# Minibinder design against a Wallemia mellicola ubiquitin-like domain-containing protein

Target sequence: MSNSELDIHCPRLIRVFVRTTQPYDAYSFDKGLPSKDEYDILAGPNTTIRELLLLLQKSLPENLRHPRSIYGVHSIYVDMKSMYHKERDLGRYSLSVKNYSDKYDDQSTLDEARIYPGDYLSVHLQLPYSGSRRPPSGPPGRRPPVDNGYSRR

Starting minibinder: MNVDRFIEEVDLPENAEVEVEEYYDEEEDIDGTVYFIEINGYLAHVLFVEDEDGYFLNVLGAPMEEDVYEEFDSLDDMIDRAIEAVNKYVKRVQ

Predicted complex (target, then binder):
């Protein structure tokens, strides 16, 4: 379980592409590498998906760091037969669960998840408010006093 | 907008952890309430929105096979749909 001891022996640069709207699919990568929304994470073969997502979270702009976001993750790889990009769904992850692991795959290492050098990750970052037709400005959880007129002067 | 009937009527197990956040966007006149429900390490968002166009519901989970992304003319219909969706989620994650 000490994955950090093995990471320094085989570091790799993982290129992660994050969208809050429609995520990049394999076809997007066949059209050319989307340079927008890229985050580069240095990790080892024994880094877990959870550890990678925690590192990603630290790289995100502050407005995208809601602790209860859901991360939908696909790996993007080149199919050696067709030479086109293919995608594989790695699942959905939450970083908010402190006392439980996501038993399905967040404890998998990059090697166990078959994420090899040269592969990309496409992440659909689903903020709790992302489905709103008009997302709110500013931090969630505050409601201005509208009925009494009390406001700071 | 008052969505309290959702939490009053949804059939949550005793070990469910629930948090709620509310927001209001004065510029757009958008009233929103989101519930975060964790059961056995699985997280769901339940977002209720009222704006000038009516009511909007978004239910997302990790894991969850069928997300909900639906509009309503009626507050009660939106709440009923959320109860249905979360009751299914509860059955799936236990």
């Amino acid at each position: 379980m000490s994955n950090s001891e093995l990471d320094i022996h085989c570091p790799r640069l993982i290129r992660v592409f994050v969208r809050t709207t429609q995520p990049y699919d394999a076809y997007s990568f066949d059209k050319g590498l989307p340079s927008k929304d890229e985050y580069d994470i240095l990790a080892g073969p024994n880094t877990t998906i959870r550890e990678l997502l925690l590192l990603l979270q630290k790289s995100l702009p502050e407005n995208l760091r809601h602790p209860r976001s859901i991360y939908g993750v696909h790996s993007i790889y080149v199919d050696m037969k067709s030479m086109y990009h293919k995608e594989r769904d790695l699942g959905r992850y939450s970083l908010s669960v402190k006392n439980y692991s996501d038993k399905y795959d967040d404890q998998s290492t990059l090697d166990e998840a078959r994420i090899y050098p040269g592969d990309y990750l496409s992440v659909h970052l689903q903020l709790p408010y992302s489905g709103s037709r008009r997302p709110p400005s500013g931090p969630p959880g505050r409601r201005p006093p509208v009925d009494n007129g009390y406001s700071r002067r | 907008m008052n969505v309290d009937r959702f939490i009053e009527e949804v059939d949550l197990p005793e070990n469910a952890e629930v948090e709620v956040e509310e927001y209001y966007d004065e510029e757009e006149d958008i009233d929103g309430t989101v519930y975060f429900i964790e059961i056995n390490g699985y997280l769901a968002h339940v977002l209720f929105v009222e704006d000038e166009d009516g009511y909007f519901l978004n239910v997302l989970g990790a894991p969850m096979e069928e997300d909900v992304y639906e509009e309503f003319d009626s507050l009660d219909d939106m709440i009923d749909r959320a109860i249905e969706a979360v009751n299914k989620y509860v059955k799936r994650v236990q």

All structures and outcomes here are computed predictions, and none has been tested experimentally.

## The binder sheet near target Arg68 and Pro128

The first candidate carries E26I and F36Q. Binder Glu26 only grazes target Val146, while Phe36, on strand 2, rests on target Arg68 and Pro128. The pair is predicted to be strongly deleterious, and the starting sequence remains the working design. No reliable pose emerges, perhaps because glutamine cannot replace the ring's flat, nonpolar surface.

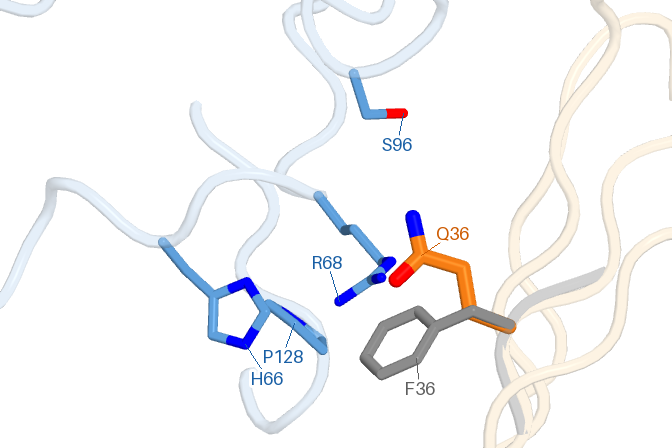
F36Q, overlaid on the earlier pose near His66, Arg68 and Pro128, with the old side chain gray, the new one orange and target residues blue. Each close-up shows one of several predicted models, with close polar atoms joined by dashes; a bond that most other predictions lack is treated as absent in the text.

F36Y changes the same ring, alongside V49M at a strand 3 site without steady target contact. The prediction is neutral, so neither is kept. Tyr36 still lies on target Arg68 and Pro128, suggesting that a similar ring serves equally well. Met49 reaches target Gly131, but binder Leu47 and Phe56 leave it.

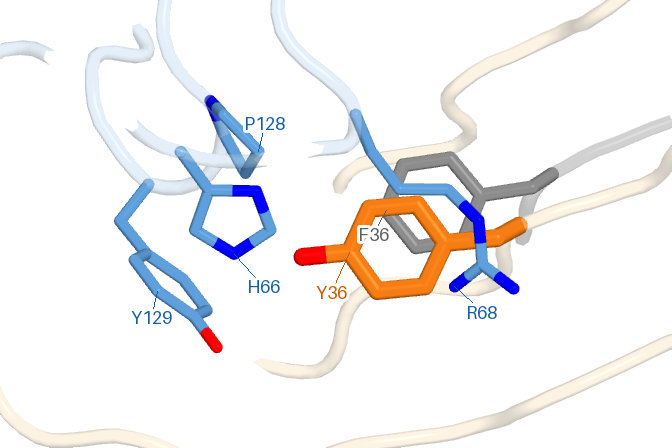
F36Y beside target His66, Arg68, Pro128 and Tyr129.

Next come N58K and E65K. Binder Asn58, on strand 4, touches target Gly131; loop residue Glu65 has no lasting partner. Together they are predicted to be beneficial, and both enter the working design. Lys58 hydrogen bonds to the backbone of target Leu127, and Lys65 forms a salt bridge with target Asp89, despite lying near the like-charged Arg92. Either new polar link could account for the gain.

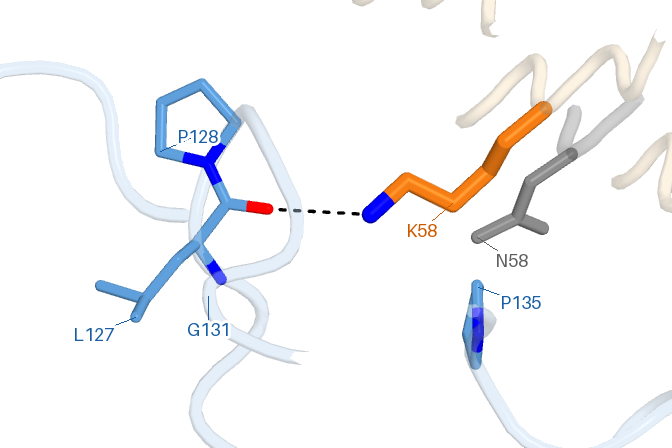
N58K with target Leu127, Pro128, Gly131 and Pro135.

Another candidate combines E19R, F36W and G41S. Binder Glu19 forms a salt bridge with target Arg68, Phe36 covers target His66, Arg68 and Pro128, and Gly41 skims the target loop from Val97 to Tyr100. A large deleterious effect is predicted, and the edits are dropped. The binder finds no dependable pose. Arg19 would plausibly repel target Arg68, though the other edits may contribute.

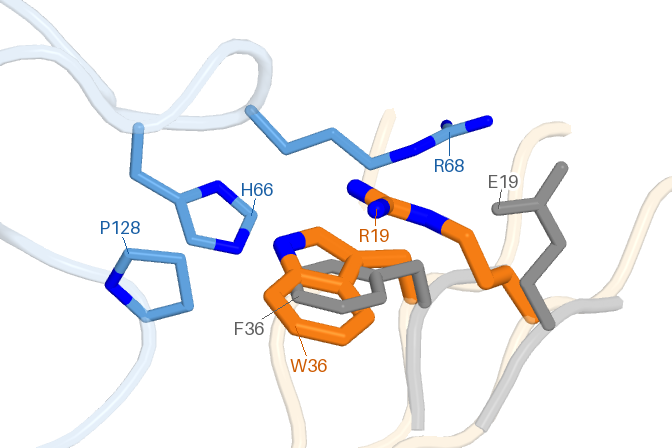
F36W and E19R, overlaid on the earlier pose near target His66, Arg68 and Pro128.

D31E and G32L alter strand 2 residues that lack steady target contacts. They are predicted to be neutral, leaving the working design unchanged. Glu31 stays unengaged, and Leu32 meets target Tyr129 as binder Tyr23 moves off it, so one contact may simply replace another.

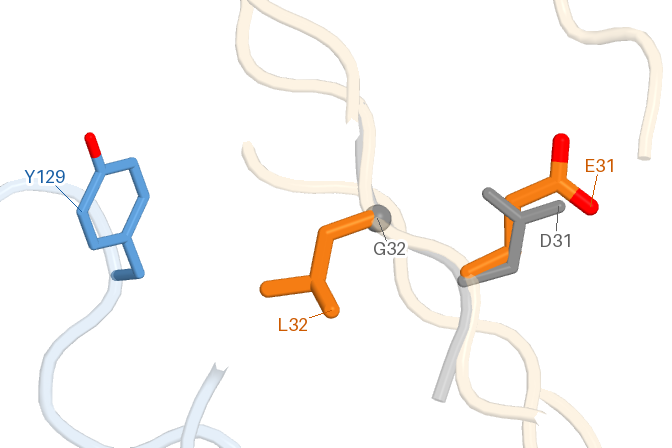
G32L and D31E near target Tyr129, with the old binder overlaid on the new pose.

## The region around target Ile70 and Arg92

Y42F and L43W edit strand 3, where binder Tyr42 touches target Tyr100 and Leu43 touches target Ile70. This candidate is predicted to be strongly deleterious and is set aside. Phe42 keeps its partner, and Trp43 spreads across target Ile70, Arg92, Ser94 and Val97. However, binder His45 and Lys58 lose their hydrogen bonds to the target backbone, suggesting that the added bulk displaces more useful contacts.

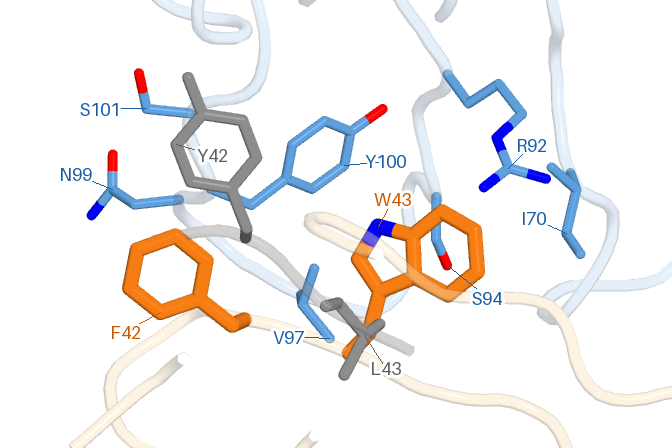
L43W and Y42F among target Ile70, Arg92, Val97 and Tyr100.

P63K replaces a binder loop proline lying against target Asn99 and Ser101, while Y69H replaces a strand 5 tyrosine hydrogen bonded to target Gln126. The predicted effect is again strongly deleterious, and the pair is discarded. Lys63 gains a salt bridge with target Asp102, but His69 has no steady partner and binder Lys65 loses target Asp89. Removing proline may loosen the loop.

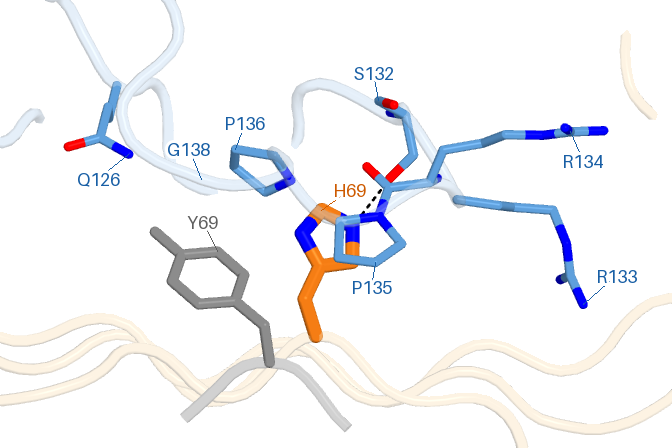
Y69H near target Gln126, Arg134 and Pro135.

Y69H returns with D31E and A62T. Binder Tyr69 bonds to target Gln126, Asp31 is unengaged, and loop residue Ala62 sits on target Ile70 and Arg92. The combination is predicted to be beneficial, and all three carry forward. Thr62 adds target Tyr93 to its contacts, His69 meets target Pro135, and Glu31 remains free. Closer packing may outweigh the loss of binder Lys65's salt bridge. Since His69 is tolerated here, P63K looks the likelier cause of the previous setback.

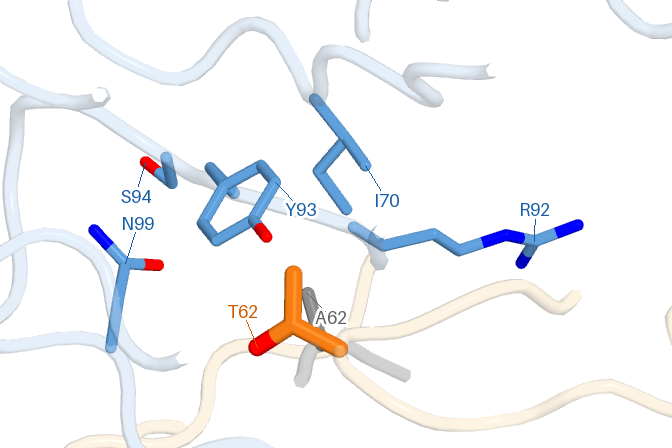
A62T beside target Ile70, Arg92 and Tyr93.

H45N and L60Y involve adjacent binder strands. His45 hydrogen bonds to the backbone of target Arg68 and contacts Ser69, Ile70 and Pro128; Leu60 lies against target Ile70 and Gln126. The pair is predicted to be severely deleterious and is not retained. No convincing pose remains. Asparagine may underfill one site, or tyrosine may crowd the other.

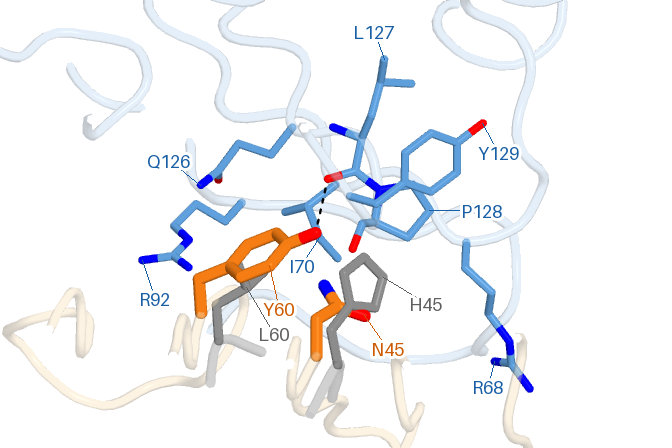
L60Y and H45N among target Arg68, Ile70, Gln126 and Pro128.

L60I changes that same leucine, together with G61N at a strand 4 glycine whose backbone bonds to target Arg92. A beneficial effect is predicted, and this becomes the working design. Both positions keep their partners, while binder Lys65 regains target Asp89 and Thr62 leaves target Tyr93. Isoleucine favors strands and asparagine is less flexible than glycine, so the pair may steady this edge of the sheet.

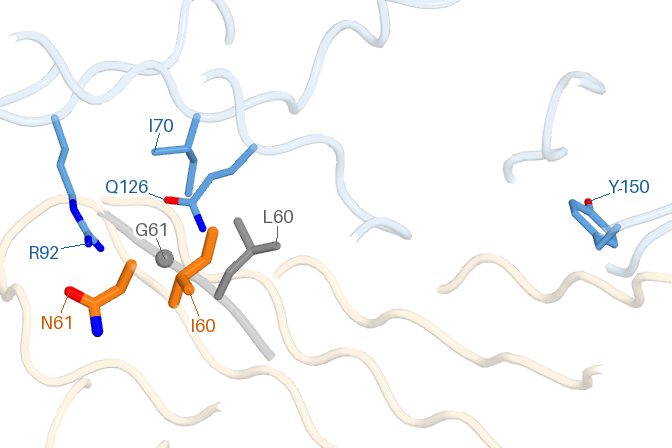
L60I and G61N with target Ile70, Arg92 and Gln126.

## The central strands and their flanks

I30Y, L43D and H45D come together. Binder Ile30 has no steady contact, Leu43 touches target Arg68, Ile70 and Val97, and His45 holds the target Arg68 backbone beside Ile70 and Pro128. Predicted to be strongly deleterious, the set is dropped. No trustworthy pose is found. Even with target Arg68 nearby, burying two carboxylates against nonpolar side chains is probably costly.

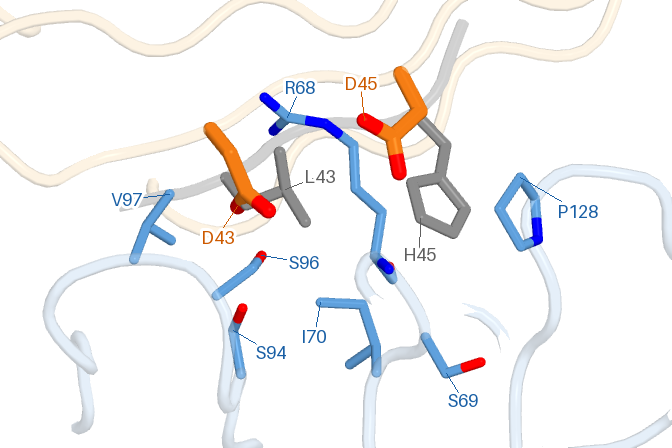
H45D and L43D near target Arg68, Ile70, Val97 and Pro128.

With E22R and L47F, the affected binder residues are Glu22, which brushes target Gly141, Arg143 and Tyr150, and Leu47, which leans on target Tyr129. These too are predicted to be strongly deleterious and are left out. The pose becomes uncertain. Arg22 could repel the target's arginine-rich tail, or Phe47 could be too bulky.

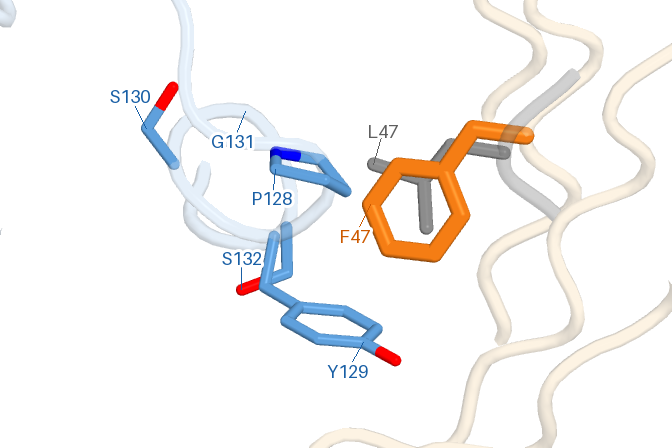
L47F beside target Pro128, Tyr129 and Gly131.

E19Q and H45W change both the binder's Glu19 salt bridge to target Arg68 and its His45 bond to that residue's backbone. The result is predicted to be deleterious, though less severely, and the working design stands. Gln19 keeps a hydrogen bond to Arg68. Trp45 contacts target Ile70 and Gln126 through Pro128 but lacks the backbone bond, and binder Lys58 loses its own. Extra surface apparently cannot make up for weaker polar pairing.

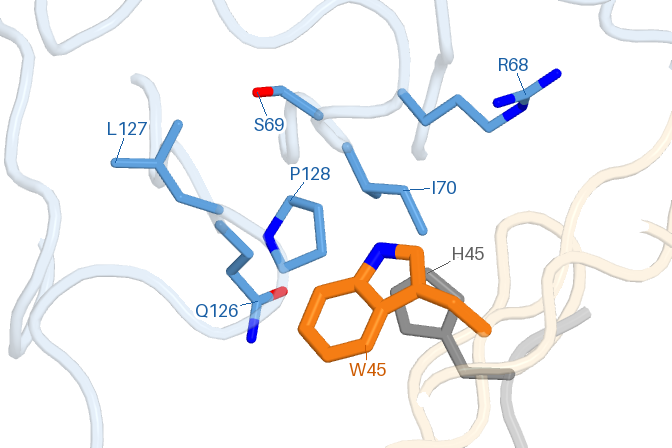
H45W among target Arg68, Ile70, Gln126 and Pro128.

K58N and T62A restore two starting residues. Binder Lys58 currently bonds to the backbone of target Leu127 and Ser130, and Thr62 rests on target Ile70 and Arg92. The reversal is predicted to be strongly deleterious, so lysine and threonine stay. Ala62 keeps both partners, whereas Asn58 merely touches target Gly131. This points toward the lysine's reach, without isolating it.

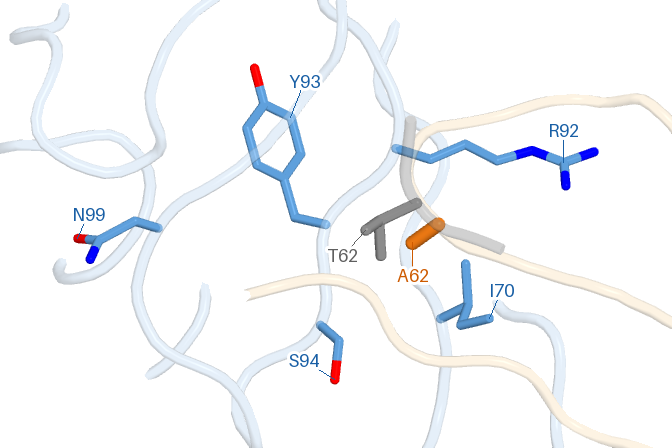
T62A near target Ile70, Arg92 and Tyr93.

## Strand 1 and the opposite edge of the sheet

E21D shortens a binder side chain hydrogen bonded to target His66, and I60E places a charge where isoleucine contacts target Ile70 and Gln126. The predicted outcome is strongly deleterious, and neither is adopted. No stable pose is identified. Asp21 may fall short of its partner, and Glu60 likely suits target Ile70 poorly.

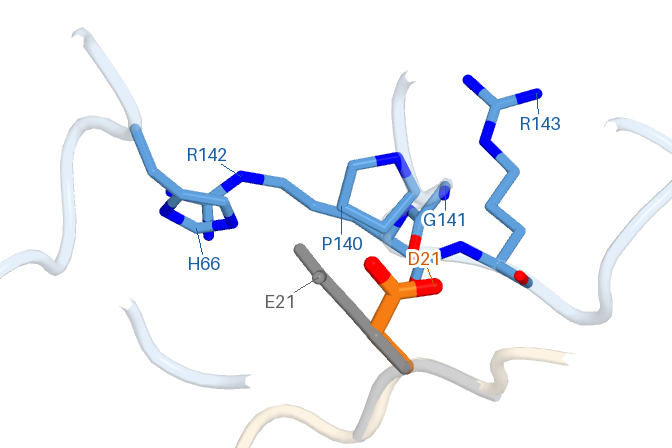
E21D, overlaid on the earlier pose near target His66, Arg142 and Arg143.

Y23K and Y24W accompany I60M. Binder Tyr23 lies on target Tyr129 and Pro136, Tyr24 grazes target Gly149 and Tyr150, and Ile60 meets target Ile70 and Gln126. The trio is predicted to be strongly deleterious and is abandoned. The binder shifts: Lys23 touches target Met83, Trp24 has no steady partner, and Met60 just reaches target His85. Losing nonpolar anchors on both sides of the sheet may explain the move.

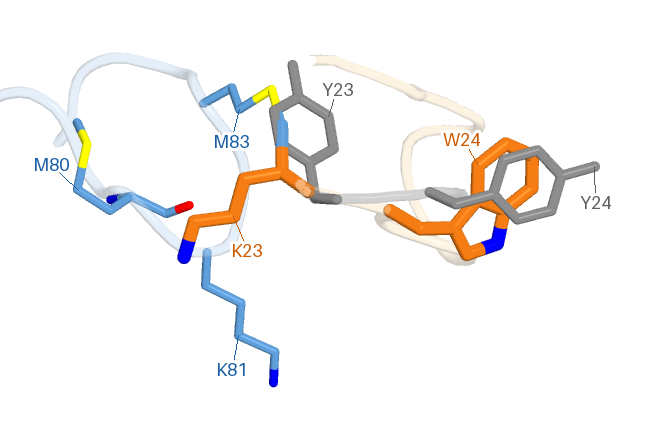
Y23K and Y24W near target Met80, Lys81 and Met83, with the old binder overlaid on the new pose.

V20D, F36W and T62F alter binder Val20, in faint contact with target Arg142 and Arg143; Phe36, on target His66, Arg68 and Pro128; and Thr62, on target Ile70 and Arg92. A strongly deleterious effect is predicted, and the working design is kept. Asp20 is unengaged and Trp36 retains its partners, but Phe62 turns to target Tyr100, and binder Glu38, Leu43 and His45 lose interactions with target Arg68. The larger rings may push the sheet out of position.

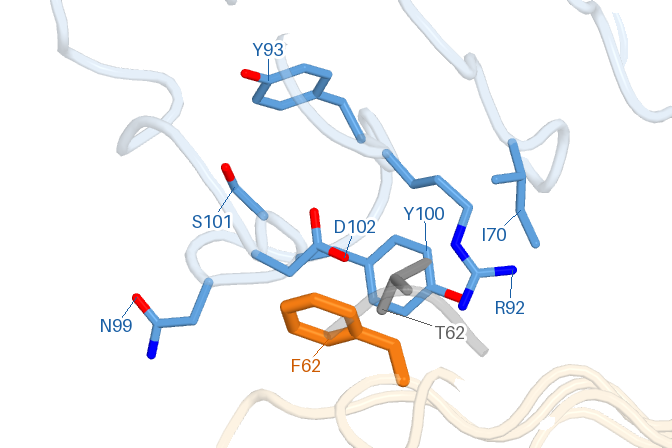
T62F among target Ile70, Arg92 and Tyr100.

## What the target favors

The best design carries D31E, N58K, L60I, G61N, A62T, E65K and Y69H. It is predicted to be far better than the start, with a confidently modelled interface.

Final sequence: MNVDRFIEEVDLPENAEVEVEEYYDEEEDIEGTVYFIEINGYLAHVLFVEDEDGYFLKVINTPMKEDVHEEFDSLDDMIDRAIEAVNKYVKRVQ

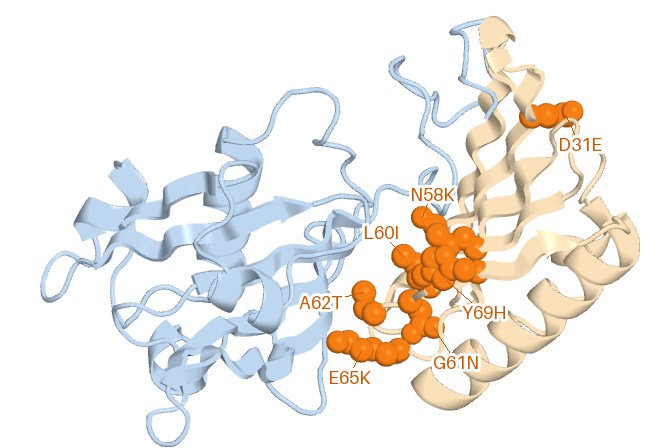
The final complex, with the target pale blue, the binder pale orange and side chains differing from the start as orange spheres.

Because edits came in groups, individual preferences are inferences. The predictions favor a binder sheet that covers target Ile70 and Pro128 with moderately sized side chains: phenylalanine or tyrosine at 36, leucine at 43, histidine at 45, isoleucine at 60 and threonine at 62. Binder Tyr23 and Leu47 extend this surface onto target Tyr129.

Around that core, they favor hydrogen bonds from binder His45 and Lys58 to the target backbone, and from Glu21 to target His66. Acidic binder residues meet the target's arginines: Glu19 and Glu38 pair with Arg68, Asp67 with Arg92, and Asp51 with Arg133. Binder Lys65 complements target Asp89.

The predictions argue against burying acids at binder positions 43, 45 or 60, placing positive charge at 19 or 22, removing Pro63, or crowding the central strands with larger rings. Added contacts appear to be a poor trade when they cost hydrogen bonds to the target backbone.